Mutating a nanobody against a helix-turn-helix protein

The target was a DNA-binding helix-turn-helix protein from Anaerofustis stercorihominis, possibly a single domain of it: MKIEEAFSIRIKYLLKEKGMTAEELSKKSDVSLNYINKLITGTAKNLHIQEMGQISIAFEMPLHEFLDDEVFHHLETKYTKK

The starting nanobody, numbered sequentially along its chain: QVQLVESGGGVVQPGRSLRLSCAASGSGFILIIMGWYRQAPGKQRELVASILASSGSTNYADSVKGRFTISRDNSKNTMYLQMNSLKPEDTAVYYCYAMVLARGESGAAEVYKYWGQGTQVTVSS

Predicted structure:
Amino acid sequence: MKIEEAFSIRIKYLLKEKGMTAEELSKKSDVSLNYINKLITGTAKNLHIQEMGQISIAFEMPLHEFLDDEVFHHLETKYTKK
Amino acid sequence: QVQLVESGGGVVQPGRSLRLSCAASGSGFILIIMGWYRQAPGKQRELVASILASSGSTNYADSVKGRFTISRDNSKNTMYLQMNSLKPEDTAVYYCYAMVLARGESGAAEVYKYWGQGTQVTVSS
């Protein structure tokens, strides 16, 4: 699974759990609604750590807690061999 | 970026214990998972145990459940594997690994997996 896909799954779960709309998330995170919708539909590209952090804080979590979910256990990885 | 340094391997008799350590160092990354893989001669590398960086939730291979315990000291980015009741079948090179989120060359978030150099554990009668 790509990081963008996992992030989308996590966002959708939290929107439902907290009763938050995509429009509310956009306002709280200061990330454009167009990009939020791309994240939700799984078509977003070039997700930056800054946007990830802004979105996680909109859900009242630091990013490391946001990432602490089973959806992030089986990500596609790049190797840096040493 | 990320460096992983393992220690604690050795040669022990069956039924004895060893404690492996892995220290993660570096900057510019968010740790997601740490864990241990092992590889016996002629076999594929297999997951032994993993631990989530934030919650500390653990996962174990069936072959080690009840005998091995993974733990992490959040203040030091150090992970431990307590290996009790060791068997000859546990003989392998044990590799520390970490999965991290970091900024890639394009500036976008990327997920990387880092490996230690490995430490030999030999259980022989």
């Amino acid at each position: 699974m790509k990081i963008e896909e996992a992030f989308s799954i996590r966002i959708k779960y939290l929107l439902k759990e907290k009763g938050m709309t995509a429009e509310e998330l956009s306002k709280k995170s200061d990330v454009s609604l167009n990009y939020i919708n791309k994240l939700i539909t799984g078509t977003a590209k070039n997700l930056h750590i800054q946007e990830m952090g802004q979105i996680s804080i909109a859900f009242e979590m630091p990013l490391h807690e946001f990432l602490d979910d089973e959806v992030f256990h089986h990500l596609e990885t790049k190797y840096t061999k040493k | 970026q990320v460096q992983l340094v393992e220690s604690g391997g050795g040669v022990v008799q069956p039924g004895r214990s060893l404690r492996l350590s892995c220290a993660a160092s570096g900057s510019g990354f968010i740790l997601i998972i740490m864990g241990w893989y092992r590889q016996a001669p002629g076999k594929q590398r297999e997951l032994v145990a993993s631990i989530l960086a934030s919650s500390g939730s653990t996962n174990y291979a069936d072959s080690v459940k009840g005998r091995f315990t993974i733990s992490r000291d959040n203040s030091k980015n150090t992970m431990y594997l307590q290996m009790n009741s060791l068997k000859p079948e546990d003989t392998a090179v044990y590799y520390c690994y970490a999965m991290v989120l970091a900024r890639g060359e394009s500036g976008a978030a990327e997920v990387y997996k880092y490996w230690g150099q490995g430490t030999q554990v030999t259980v022989s009668s």

All structures and outcomes below were computed from models of the binding interface, not measured.

The first mutant carried Ala102Pro in the binder's CDR3, where alanine had only grazed target Ile49. I'd call it a heavy loser for predicted binding, and the starting design stayed. The mutant could not be placed reliably on the target. Proline restricts the backbone and removes its amide hydrogen, which may have distorted the loop.

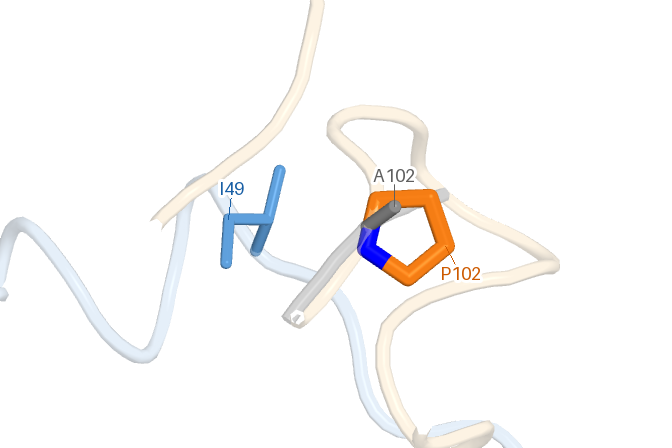
Ala102Pro beside target Ile49, with the old side chain gray, the new one orange and target residues blue. In every panel, a dashed line is a polar contact in that particular model; the text goes by what most predictions agree on, which may be fewer bonds.

Leu52Thr changed a CDR2 leucine that rested against target Asp68 and His73. In summary, it was a predicted improvement and became the best design so far. Threonine touched only His73, while binder Ser54 lost its backbone hydrogen bond to target Asp68 and binder Met99 left target Leu75. These losses did not explain the gain, though a smaller, polar residue may have suited the nearby aspartate.

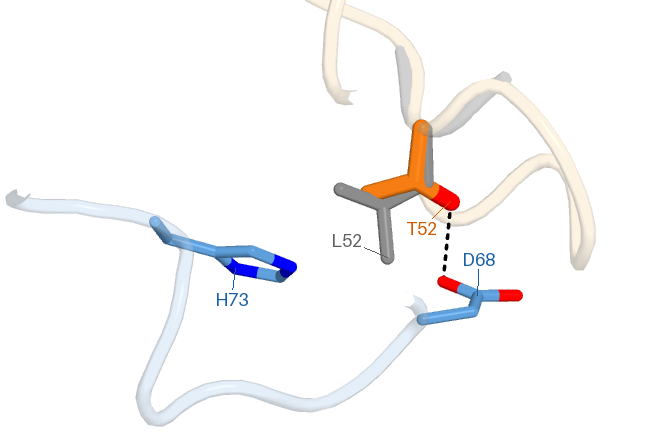
Leu52Thr with target Asp68 and His73.

Ser54Glu and Val111Thr came together. In CDR2, Ser54 had touched target Asp68; in CDR3, Val111 had contacted target Ile3 and Leu75 and paired backbones with Lys78. I noted sharply weaker predicted affinity, and neither was kept. No dependable complex emerged. Charge repulsion near Asp68 or a hydroxyl among hydrophobic residues could have been responsible.

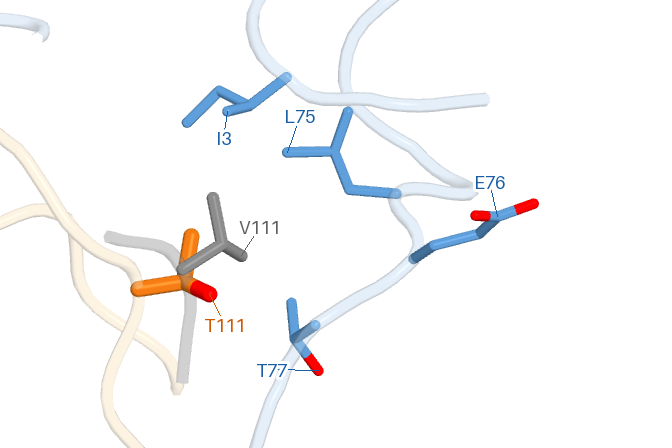
Val111Thr with target Ile3, Leu75, Glu76 and Thr77.

Leu101Tyr and Ala108Gly altered CDR3, where leucine had nestled against target Ile3, Ile49 and Met52, and alanine against Asn46. The binder bearing both was predicted to fall far short of the best design so far and was dropped. Its position on the target was unresolved. Tyrosine may have been too bulky, or glycine too flexible.

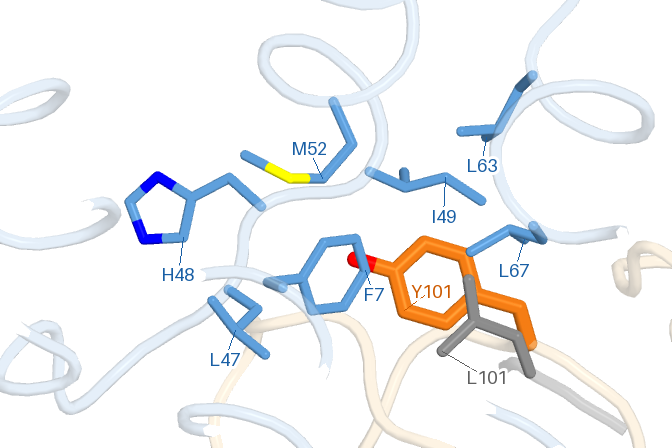
Leu101Tyr among target residues including Phe7, Ile49, Met52 and Leu67.

Ser55Tyr in CDR2 was paired with Ala108Thr. The serine had hydrogen-bonded to target Asp68, and the alanine had touched target Asn46. The bottom line was improved predicted binding, and both were carried forward. Tyr55 kept the backbone bond to Asp68, lay against target Glu65 and Asp68, and hydrogen-bonded to Glu65. Binder Thr52 now contacted Asp68, and binder Ser54 gained hydrogen bonds to target His64. Thr108 still touched Asn46. The new contacts clustered in CDR2, but this mutant could not apportion the credit.

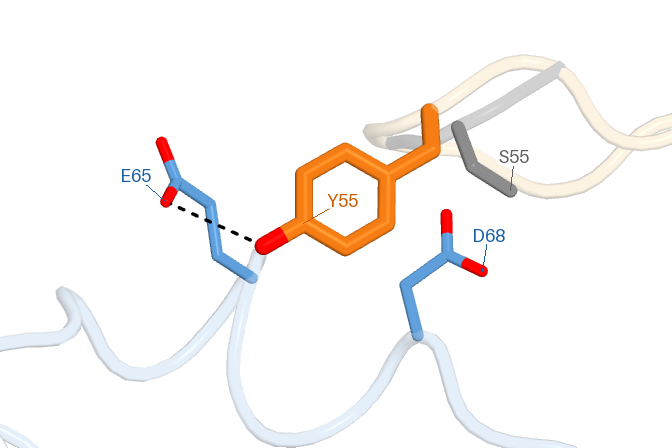
Ser55Tyr with target Glu65 and Asp68.

Tyr55Thr replaced the ring lying on target Glu65 and Asp68, while Tyr114Phe changed a CDR3 residue that skimmed target Thr80. I'd call the pair a big loser for modelled binding, and it was discarded. Phe114 settled against Thr80. Thr55 bonded to Asp68 but missed Glu65, and the contacts just gained by binder Thr52 and Ser54 vanished. Lost reach in CDR2 was a plausible but unisolated cause.

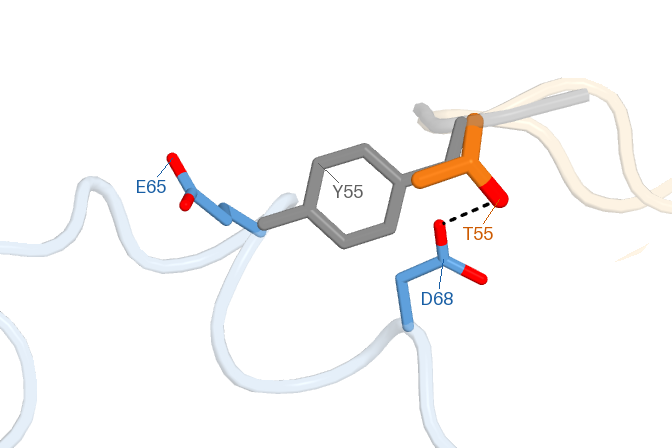
Tyr55Thr with target Glu65 and Asp68.

Thr52Leu restored leucine where threonine by now hydrogen-bonded to target Asp68 and touched His73. The summary was a large predicted setback, so threonine stayed. Leucine contacted both residues without the hydrogen bond, and binder Ser54 lost bonds to target His64 and Asp68. This again suggested that the site preferred a small polar side chain.

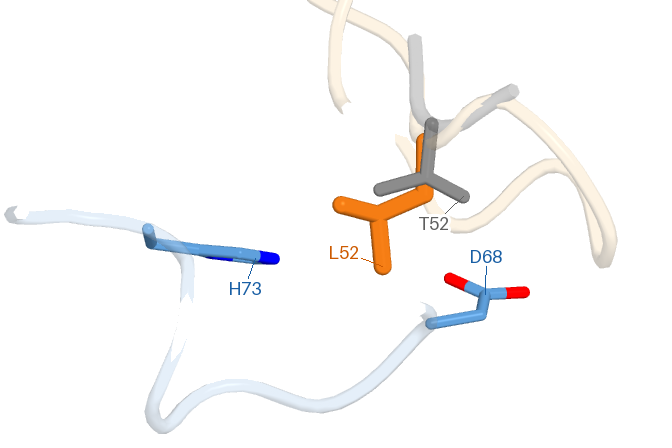
Thr52Leu with target Asp68 and His73.

Tyr55Ser and Thr108Glu changed the residues facing target Glu65 and Asp68, and target Asn46, respectively. I noted weaker computed affinity, and neither was adopted. Glu108 still touched Asn46, but Ser55 bonded only to Asp68, and binder Thr52 and Ser54 again lost contacts. The tyrosine seemed to support its neighbors, although the glutamate might also have mattered.

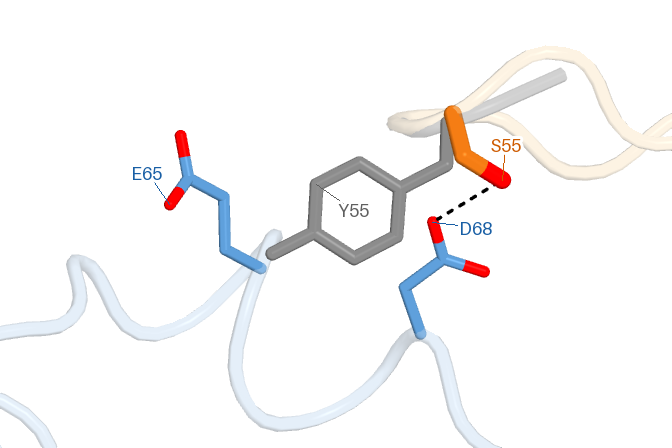
Tyr55Ser with target Glu65 and Asp68.

Tyr55Asp alone replaced the same tyrosine at target Glu65 and Asp68. In the prediction, this binder badly underperformed the best design so far, and tyrosine remained. No trustworthy binding arrangement was found, probably because the acidic target residues repelled the new carboxylate.

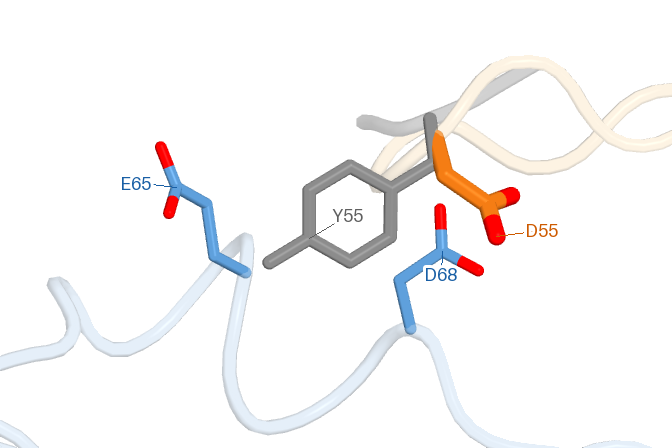
Tyr55Asp, overlaid on the earlier design's pose, with target Glu65 and Asp68.

Arg103Met changed a CDR3 arginine in marginal contact with target Ile49. The bottom line was essentially unaffected predicted binding, so arginine stayed. Methionine leaned on Ile49, binder Gly107 paired backbones with that residue, and binder Ala109 pressed against target Leu47. The extra contacts brought no evident benefit.

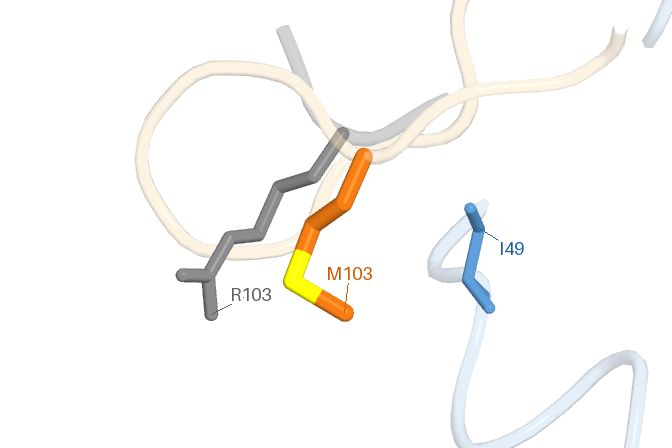
Arg103Met with target Ile49.

Ser54Lys was combined with Glu105Ser. Ser54 had hydrogen-bonded to target His64 and Asp68 and touched Glu65, whereas Glu105 in CDR3 had no consistent partner. I'd call this mutant a loser for predicted binding by a wide margin, and it was set aside. Lys54 touched only His64 and Ser105 remained unengaged, though CDR3 gained contacts with target Leu47 and Ile49. Lysine formed no salt bridge with the nearby acids, and the lost hydrogen bonds may have dominated.

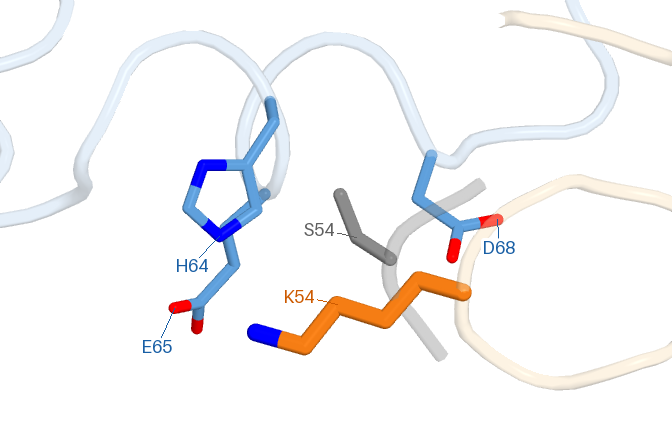
Ser54Lys with target His64, Glu65 and Asp68.

Ile30Ser changed a CDR1 residue seated on target Leu63 and His64, and Thr108Ala restored alanine beside target Asn46. In summary, the pair was a major predicted setback and was not kept. Ala108 still touched Asn46, but Ser30 had no lasting contact, and binder Met99 came away from target Leu75. Losing the hydrophobic isoleucine seemed the likelier cause, though it was not tested alone.

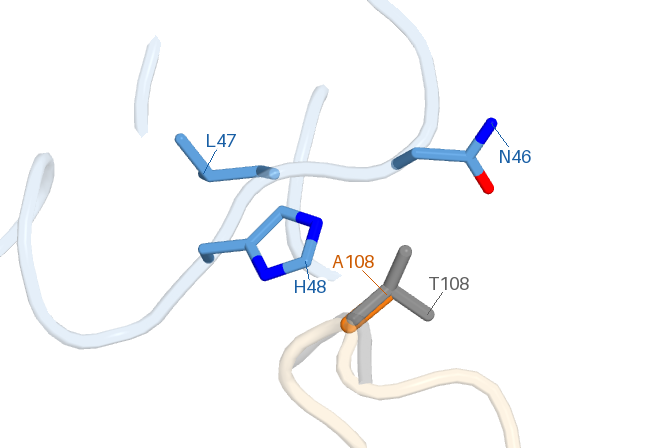
Thr108Ala with target Asn46, Leu47 and His48.

Ser54Tyr replaced the serine that bonded to target His64 and Asp68 and touched Glu65. I noted improved predicted affinity, and this became the best design so far. Tyr54 gave up the His64 hydrogen bonds but lay against His64, Glu65 and Asp68, keeping the backbone bond to Asp68. Its broad ring probably more than repaid the lost polar contacts.

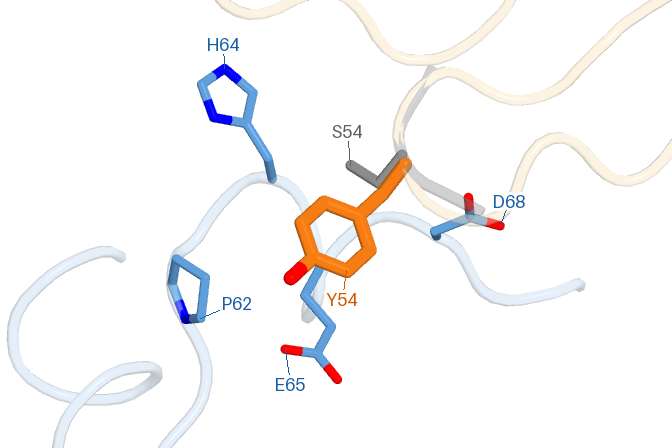
Ser54Tyr with target Pro62, His64, Glu65 and Asp68.

Tyr55Asn changed the adjacent tyrosine, still engaged with target Glu65 and Asp68. The binder bearing it was predicted to underperform the best design so far and was dropped. Asn55 bonded to Asp68 but missed Glu65, and binder Thr52 lost its packing against Asp68. Binder Tyr54 picked up a hydrogen bond to Glu65, which suggested that this bond alone could not replace the ring at 55.

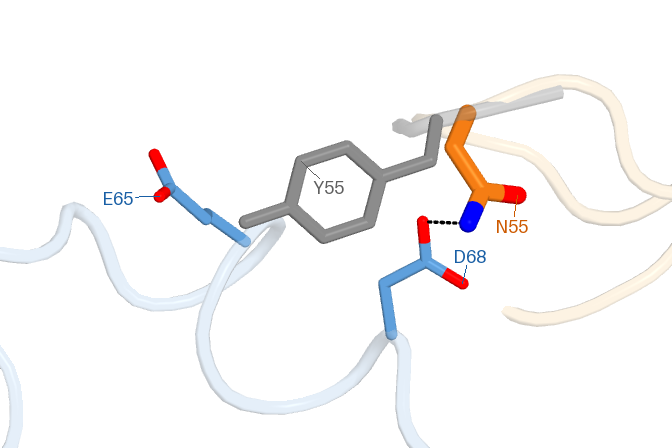
Tyr55Asn with target Glu65 and Asp68.

Tyr54Ile and Leu101Ile came together. The tyrosine had covered target His64, Glu65 and Asp68, and the leucine target Ile3, Ile49 and Met52. The bottom line was much poorer predicted binding, and neither was retained. Ile54 lost Glu65, and binder Thr52 and Tyr55 also shed contacts. Ile101 kept Ile3 but traded Ile49 and Met52 for target Leu67, which binder Ile30 and Ile32 now touched too. Isoleucine's branching near the backbone may have fitted poorly at either site.

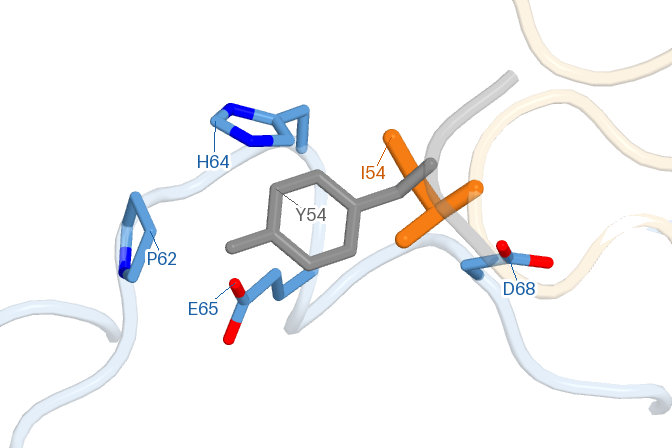
Tyr54Ile with target Pro62, His64, Glu65 and Asp68.

Val111Glu changed the valine that sat against target Ile3, Leu75 and Thr77 and paired backbones with Lys78. I'd call it a severe loser for computed binding, so valine stayed. The complex could not be modelled with confidence, likely because burying a charge in this largely hydrophobic site was costly.

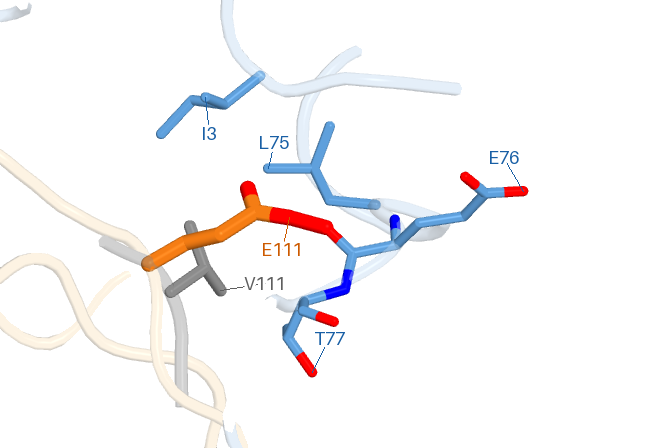
Val111Glu with target Ile3, Leu75, Glu76 and Thr77.

Tyr112Trp enlarged a CDR3 ring resting on target Lys78 and Thr80. The summary was a roughly neutral predicted change, and tyrosine stayed. Tryptophan additionally reached target Tyr79, and binder Leu101 gained target Leu67. Either aromatic residue appeared adequate.

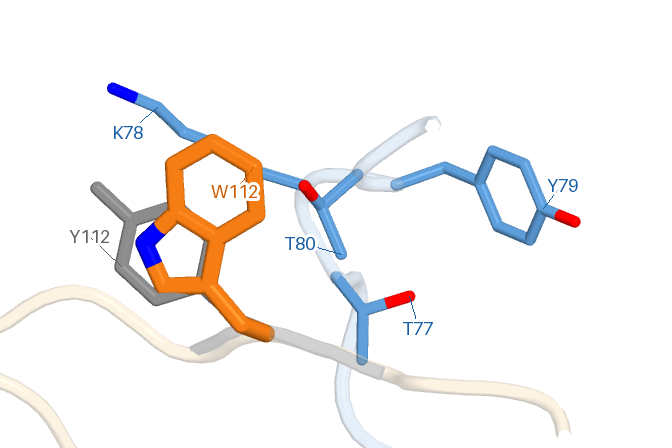
Tyr112Trp with target Thr77, Lys78, Tyr79 and Thr80.

The best design overall carried Leu52Thr, Ser54Tyr, Ser55Tyr and Ala108Thr. It was predicted to bind far better than the start, with moderate confidence in the modelled interface.

Its sequence: QVQLVESGGGVVQPGRSLRLSCAASGSGFILIIMGWYRQAPGKQRELVASITAYYGSTNYADSVKGRFTISRDNSKNTMYLQMNSLKPEDTAVYYCYAMVLARGESGTAEVYKYWGQGTQVTVSS

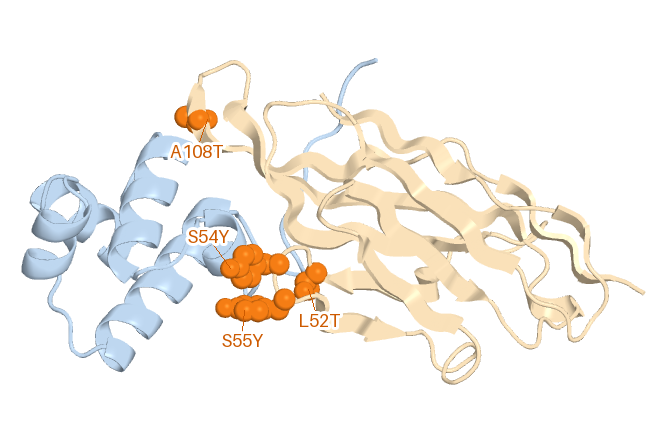
The final complex, with the target pale blue, the binder pale orange and side chains differing from the start as orange spheres.

Against target His64, Glu65, Asp68 and His73, the predictions favored uncharged CDR2 residues: a small polar threonine at 52 and tyrosines at 54 and 55, combining broad packing with hydrogen bonds. Every mutant that shortened Tyr55 fared worse, as did those placing a charge at 54, although the latter always carried a second mutation.

Elsewhere, the predictions favored keeping hydrophobic binder residues: Val111 against target Ile3 and Leu75 and, on evidence from paired mutations only, Leu101 against Ile3, Ile49 and Met52 and Ile30 against Leu63. CDR3 also held target Leu47, His48 and Lys78 through backbone hydrogen bonds, with a salt bridge from binder Glu110 to Lys78. Extra contacts at binder positions 103 and 112 offered no predicted advantage. The clearest things to avoid were acids at 55 or 111, leucine at 52 and proline at 102.